Reshaping a nanobody against a phage tail assembly chaperone

A helical surface that mixes hydrocarbon side chains with amides, acids and histidine poses a double problem: a binder must cover the nonpolar patches without stranding polar groups away from water. Such was the site on this target, the phage tail assembly chaperone protein (TAC) from Eubacteriales.

Target sequence: MNKTFQWNGEKFYFSALEAETTRKFIPEATKTAKALEDYEKDVVGVGNLLSADDIIAECKIIDAFLDTILGEGAVEKMFKGYDLGERVAATQKLTHLNNAQVKEYGETASKGLFA

Starting nanobody: EVQLVESGGGVVQPGRSLRLSCAASGFNFSFYYMHWVRQAPGKGLEWIGNIDATGTTEYNPSLKSLVTISRDDSTNTLYLQMNSLRAEDTAIYYCARGNIFIGGDYIEPFPYWGKGTLVTVSS

A model of the two together, with the target as the first chain:
Amino acid sequence: MNKTFQWNGEKFYFSALEAETTRKFIPEATKTAKALEDYEKDVVGVGNLLSADDIIAECKIIDAFLDTILGEGAVEKMFKGYDLGERVAATQKLTHLNNAQVKEYGETASKGLFA
Amino acid sequence: EVQLVESGGGVVQPGRSLRLSCAASGFNFSFYYMHWVRQAPGKGLEWIGNIDATGTTEYNPSLKSLVTISRDDSTNTLYLQMNSLRAEDTAIYYCARGNIFIGGDYIEPFPYWGKGTLVTVSS
Repeated sequence: MNKTFQWNGEKFYFSALEAETTRKFIPEATKTAKALEDYEKDVVGVGNLLSADDIIAECKIIDAFLDTILGEGAVEKMFKGYDLGERVAATQKLTHLNNAQVKEYGETASKGLFA
Repeated sequence: EVQLVESGGGVVQPGRSLRLSCAASGFNFSFYYMHWVRQAPGKGLEWIGNIDATGTTEYNPSLKSLVTISRDDSTNTLYLQMNSLRAEDTAIYYCARGNIFIGGDYIEPFPYWGKGTLVTVSS
């Protein structure tokens, strides 16, 4: 099972099946996604483009999630500036790793490796 | 305001292929998971699959060999390619905007989806 999340050459431990990760990942991701959607509804939802300040604000919302999941200071290592698209992509890659680890465990358990 | 408009449905013969389109507006399309869902007559909703901002797809295992989801971020358009269509694929097909972060059917119901496009597979 791959327990390493990587972004821009930086490596972080990540284990979807640890109790603390299981407790945090989905609730924190859901809360963060709602915060971003709420922020954008009054801008993009009414036809306006995100300003530079809007981009920075949304980046900071995502940064709080990533530091919560990967450890304080992770964002400082991962990113050099405020690029919202990069943060969305990194977060989606982390979600794919979580899902892959859960799937791999389910396949291992179903093959009877614990028998 | 979020708008999703499906098109490309119609009557097709069994064994043929069909590509559906979904035009999106009112949100930053390139950042969102986008999904396809269908509903056959008298049945519940069936999730087909999703695609994320990087182009990575996830499919309902029962449909994986028959469908391909793609997106064109320059035109804000989501696509569903369906091959080897069967009578059981007759349904209304909807596109839906997912979450920025979480794919799959974890977050249901989808708060934004279109009115659908009807596909009828008939001799």

Nothing was measured; every structure and every effect on binding came from a model. Residues are numbered sequentially along each chain, without an antibody numbering scheme.

Initially, all three binding loops (CDR1, CDR2 and CDR3) made backbone hydrogen bonds to target Gln92, while the binder's Phe101 lay among target Ala29, Thr32, Leu36, Ile62 and Thr91. Each design was built on and compared with the reference, the best design so far, and only substitutions that improved on it were carried forward.

1. In terms of predicted binding, Y32W left the binder about on par with the reference. Both rings at this CDR1 position rested against target Glu37. Binder Tyr112 gained a hydrogen bond to that glutamate, without evident benefit, and Tyr32 stayed.

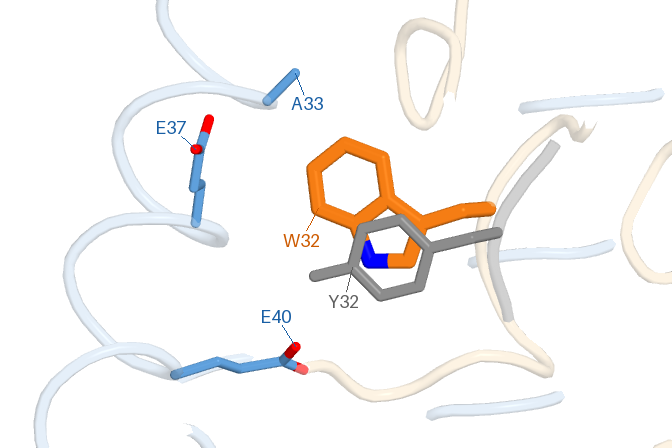
Y32W near target Ala33, Glu37 and Glu40, with the old side chain gray, the new one orange and target residues blue. Dashes in these pictures mark polar contacts in a single prediction; the description keeps to bonds found in a majority of the models.

2. Once T54D was introduced, the binder was predicted to hold the target more loosely. In CDR2, Thr54 had leaned on target Ala89, whereas the aspartate could not be placed reliably. A charge, costly to strip of water, probably made a poor neighbor for alanine's methyl group.

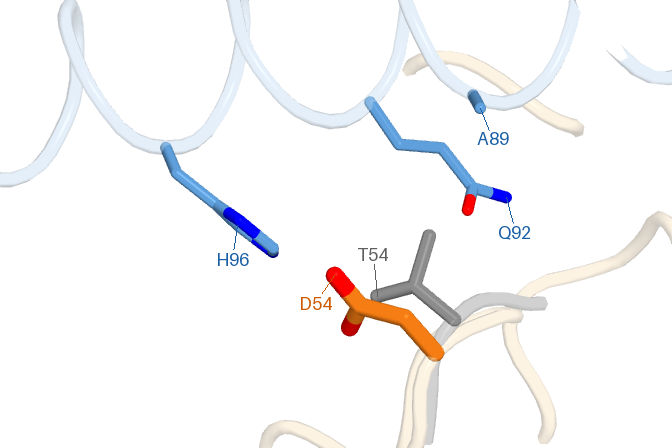
T54D with target Ala89, Gln92 and His96.

3. Due to F31I, the modelled interaction was greatly reinforced, and this design became the reference. In CDR1, Phe31 had touched target Leu84, Gly85 and Val88; isoleucine kept only Val88, along with the backbone hydrogen bond to target Gln92. The contacts alone did not explain the gain, though a compact, branched hydrocarbon may have fitted more comfortably.

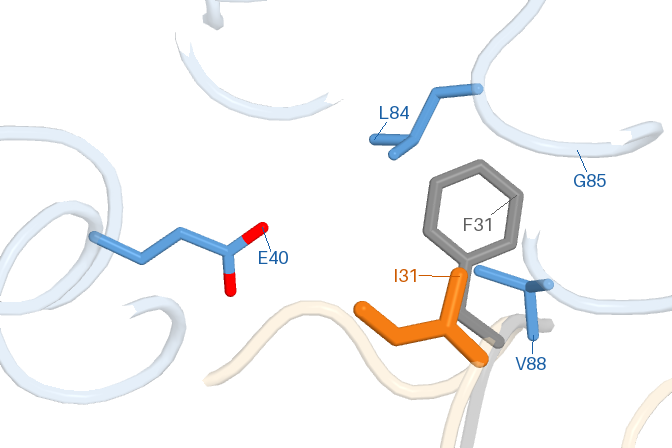
F31I with target Glu40, Leu84, Gly85 and Val88.

4. When E108G was made, the binder was expected to bind worse. Glu108 in CDR3 had only grazed target Thr30, and glycine made no lasting contact. Elsewhere, binder Ile31 lost its backbone bond to target Gln92, so added loop flexibility may have unsettled the wider interface.

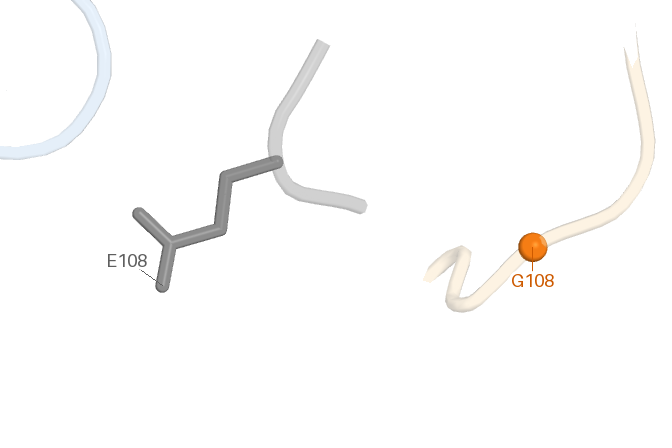
E108G, with the old binder superimposed on the new pose and no target residue near enough to draw.

5. For binding the target, R97Y+I102L was predicted to be inferior to the reference. Within CDR3, Tyr97 offered nothing to replace arginine's salt bridge to target Glu37, while Leu102 kept the contact with target Ile26 and added Ala29. The lost charge pair was a plausible cause, but neither substitution was tried alone.

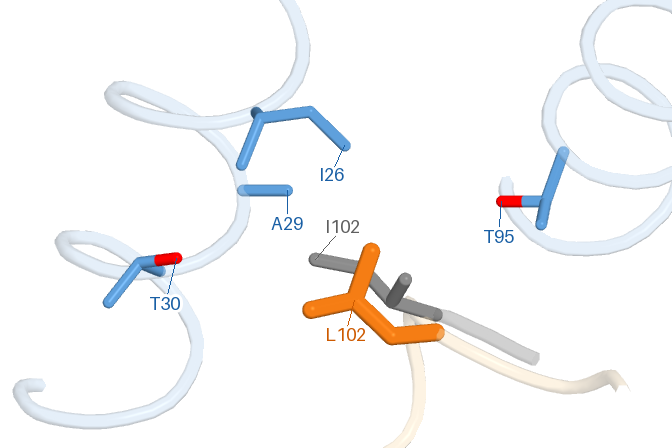
I102L with target Ile26, Ala29, Thr30 and Thr95.

6. Once Y33F was introduced, the binder was predicted to bind more tightly, giving a new reference. Tyr33 in CDR1 had met target Gln92; phenylalanine also reached Thr95 and His96. Binder Glu58 gained contact with target His96, and binder Ile102 with target Thr30. Shedding the hydroxyl presumably let the ring settle closer to the helix.

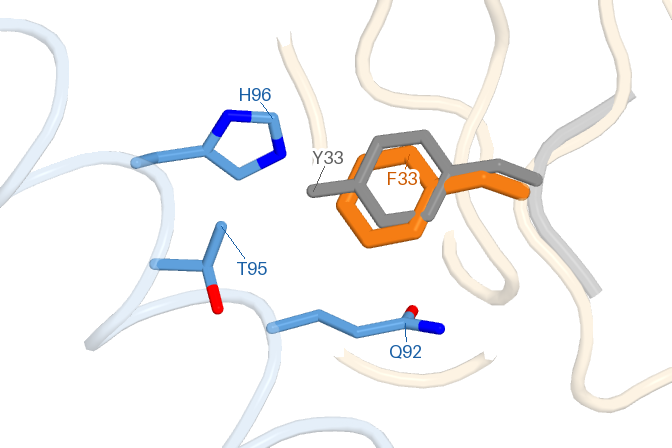
Y33F with target Gln92, Thr95 and His96.

7. Due to F33L+T54A, the computed interaction was severely undermined. Leu33 lost the ring's contacts with target Gln92, Thr95 and His96, while Ala54 gave up target Ala89 and merely brushed Gln92. The binder shifted, and its Asp52 lost a hydrogen bond to target His96. Either smaller side chain could have been responsible.

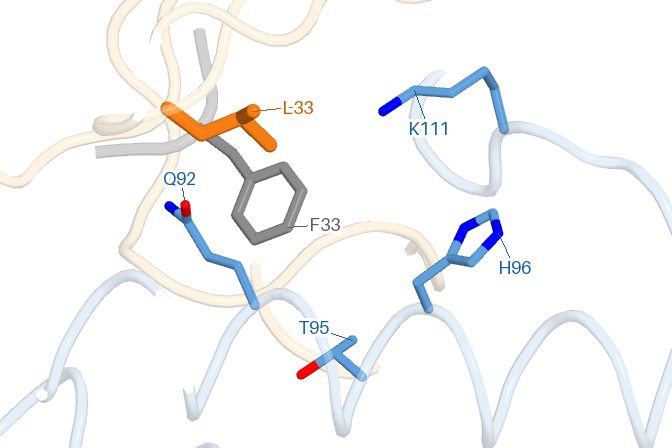
F33L with target Gln92, Thr95, His96 and Lys111.

8. When F101L was made, the binder was expected to bind about equally well, so Phe101 stayed. In CDR3, leucine retained target Thr32, Ala33 and Thr91 and the backbone bond to Thr95, exchanging Leu36 and Ile62 for Phe65. Binder Ile100 picked up target Val88. This pocket apparently accepted nonpolar bulk with or without a ring.

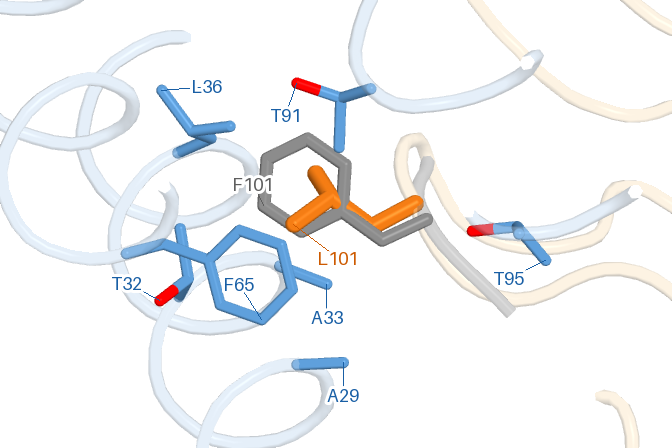
F101L with target Ala29, Thr32, Ala33, Leu36, Phe65, Thr91 and Thr95.

9. In predicted binding, G104F made the design inferior to the reference. Gly104 in CDR3 had skimmed target Asn99, and phenylalanine found no stable partner. Binder Phe101 traded target Leu36 and Ile62 for Phe65, and binder Asn28 lost its hydrogen bond to target Glu40. The loop may have needed glycine's small size or backbone freedom.

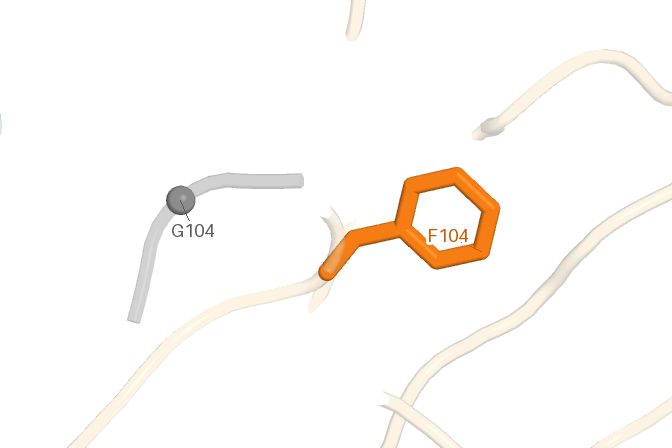
G104F, with the old binder superimposed on the new pose and no target residue near enough to draw.

10. Once N99M was in place, modelled binding was looser. The binder's Asn99, in CDR3, had lightly touched target Ala29 and Ala33, whereas methionine lay against target Thr30. That firmer contact offered no clear explanation for the decline.

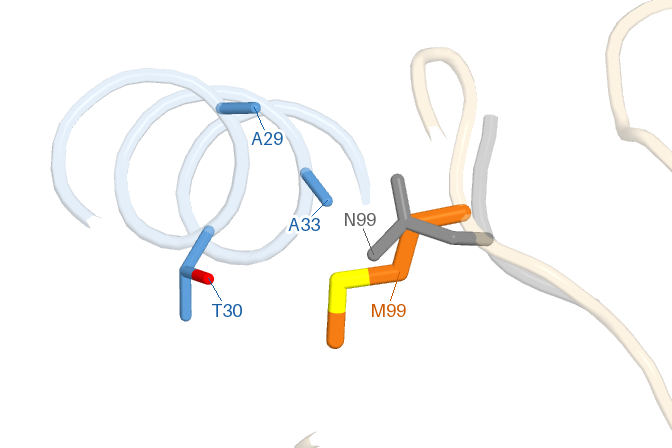
N99M with target Ala29, Thr30 and Ala33.

11. Owing to I31Y+G103L, the predicted interaction was weakened. Tyr31 kept isoleucine's contacts and added target Leu84, while Leu103 in CDR3 lost glycine's faint contacts with target Thr95 and Asn99. The binder moved, and its Ile100 lost a backbone bond to target Gln92. Extra bulk at either position might have displaced it.

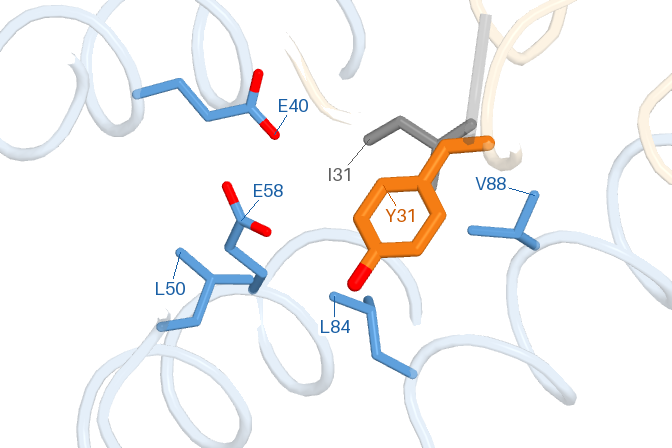
I31Y with target Glu40, Leu50, Glu58, Leu84 and Val88.

12. When D52S was made, the binder was expected to bind worse. Asp52 in CDR2 had pressed against target Gln92 and hydrogen-bonded to His96; serine scarcely reached Gln92. The pose changed, and binder Ile31 lost its backbone bond to target Gln92. The longer, charged aspartate probably helped anchor the binder through the histidine.

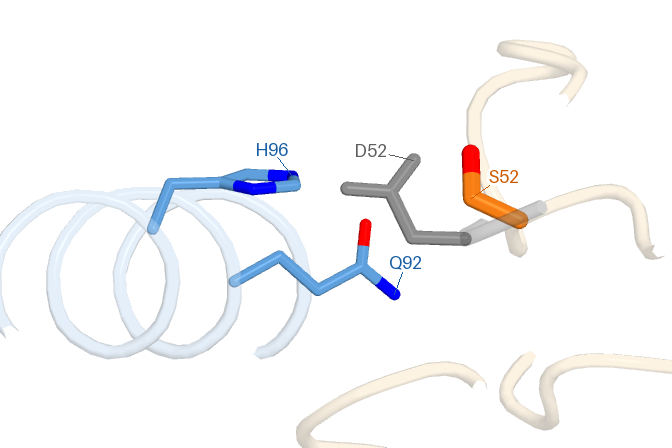
D52S with target Gln92 and His96.

13. In terms of computed binding, F33H made the binder far inferior to the reference. Of phenylalanine's contacts with target Gln92, Thr95 and His96, histidine kept only a trace of the first. The binder repositioned, its Ile31 and Ala53 losing their backbone bonds to target Gln92, and new contacts with target Asn48 and Leu50 did not compensate. A smaller, polar ring seemed ill suited here.

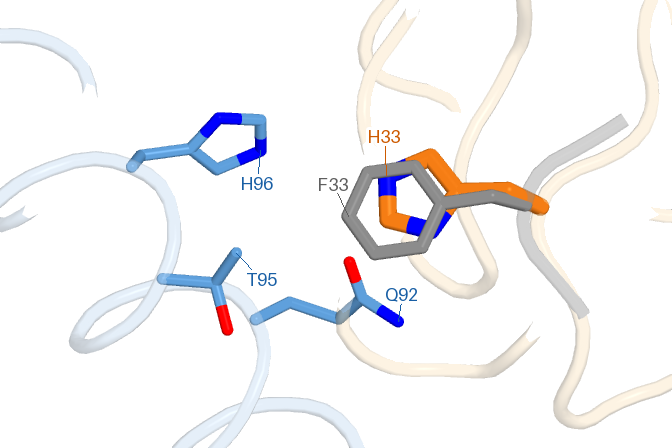
F33H with target Gln92, Thr95 and His96.

14. Once I31N was introduced, the binder was predicted to bind much more loosely. Asparagine preserved both the contact with target Val88 and the backbone bond to Gln92, although binder Asn28 lost its bond to target Glu40. An amide beside valine probably could not replace the benefit of burying hydrocarbon: similar contacts can conceal different chemistry.

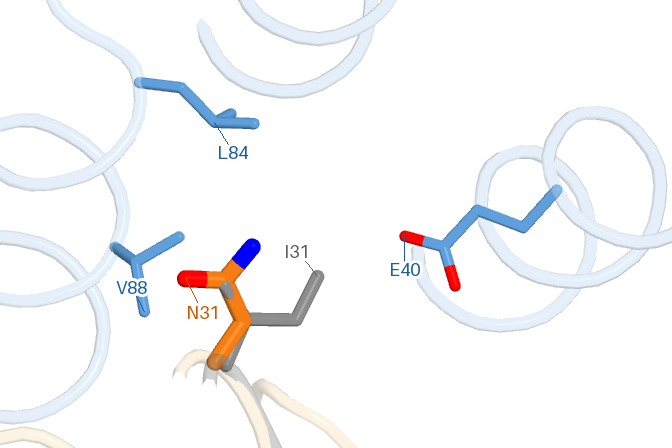
I31N with target Glu40, Leu84 and Val88.

15. Due to I31M+F33W, the modelled interaction was undermined. Both CDR1 positions kept their partners, and Met31 added target Leu84, while binder Ile102 lost target Thr30. These small differences did not clearly explain the result, though either side chain may have fitted less snugly.

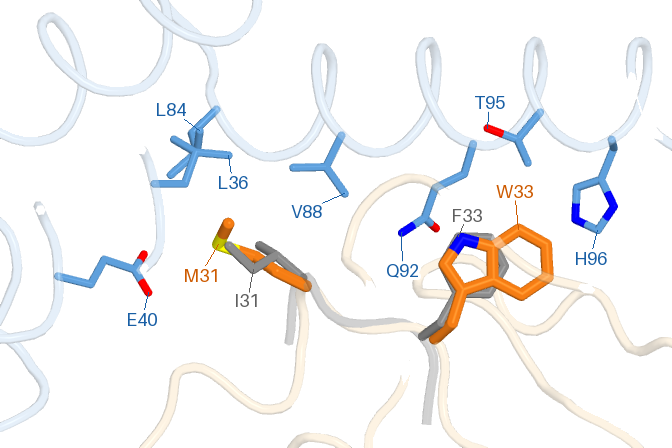
I31M+F33W with target Leu36, Glu40, Leu84, Val88, Gln92, Thr95 and His96.

16. When A53S+D105E was made, the binder was expected to bind better, and both substitutions were kept. Ser53 in CDR2 retained the backbone bond to target Gln92 and added another hydrogen bond to it. In CDR3, Glu105 lost aspartate's contact with target Phe114. Pairing a hydroxyl with the glutamine amide was an attractive explanation, but neither substitution was isolated.

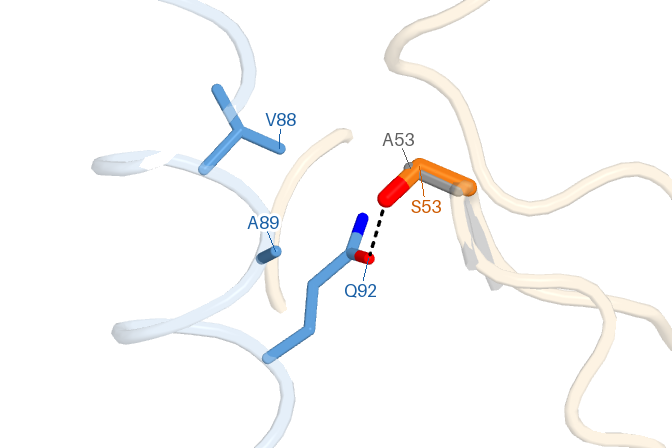
A53S with target Val88, Ala89 and Gln92.

The best design overall carried F31I+Y33F+A53S+D105E. It was predicted to bind far better than the starting nanobody, with moderate confidence in its modelled interface.

Final nanobody: EVQLVESGGGVVQPGRSLRLSCAASGFNFSIYFMHWVRQAPGKGLEWIGNIDSTGTTEYNPSLKSLVTISRDDSTNTLYLQMNSLRAEDTAIYYCARGNIFIGGEYIEPFPYWGKGTLVTVSS

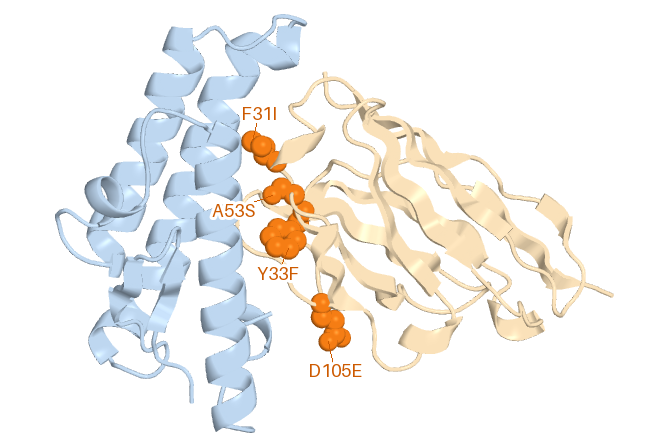
The whole final complex, with the target pale blue, the binder pale orange and side chains that differ from the start as orange spheres.

The predictions favored a binder organized around target Gln92, which was hydrogen-bonded by the backbones of binder residues 31, 53 and 100. They preferred compact, nonpolar isoleucine at binder position 31 against target Val88, an unsubstituted phenyl ring at 33 beside target Gln92 and His96, and aspartate at 52 to bond with that histidine. Binder Ser53 was favored in company with Glu105, and the pocket around binder position 101 took phenylalanine or leucine.

On the binder, the predictions disfavored polar side chains at 31 and 33, serine at 52, aspartate at 54 and a pair of substitutions that removed the Arg97 salt bridge. They also argued against treating lightly engaged CDR3 positions as free space, since methionine at 99, phenylalanine at 104 and glycine at 108 each weakened modelled binding.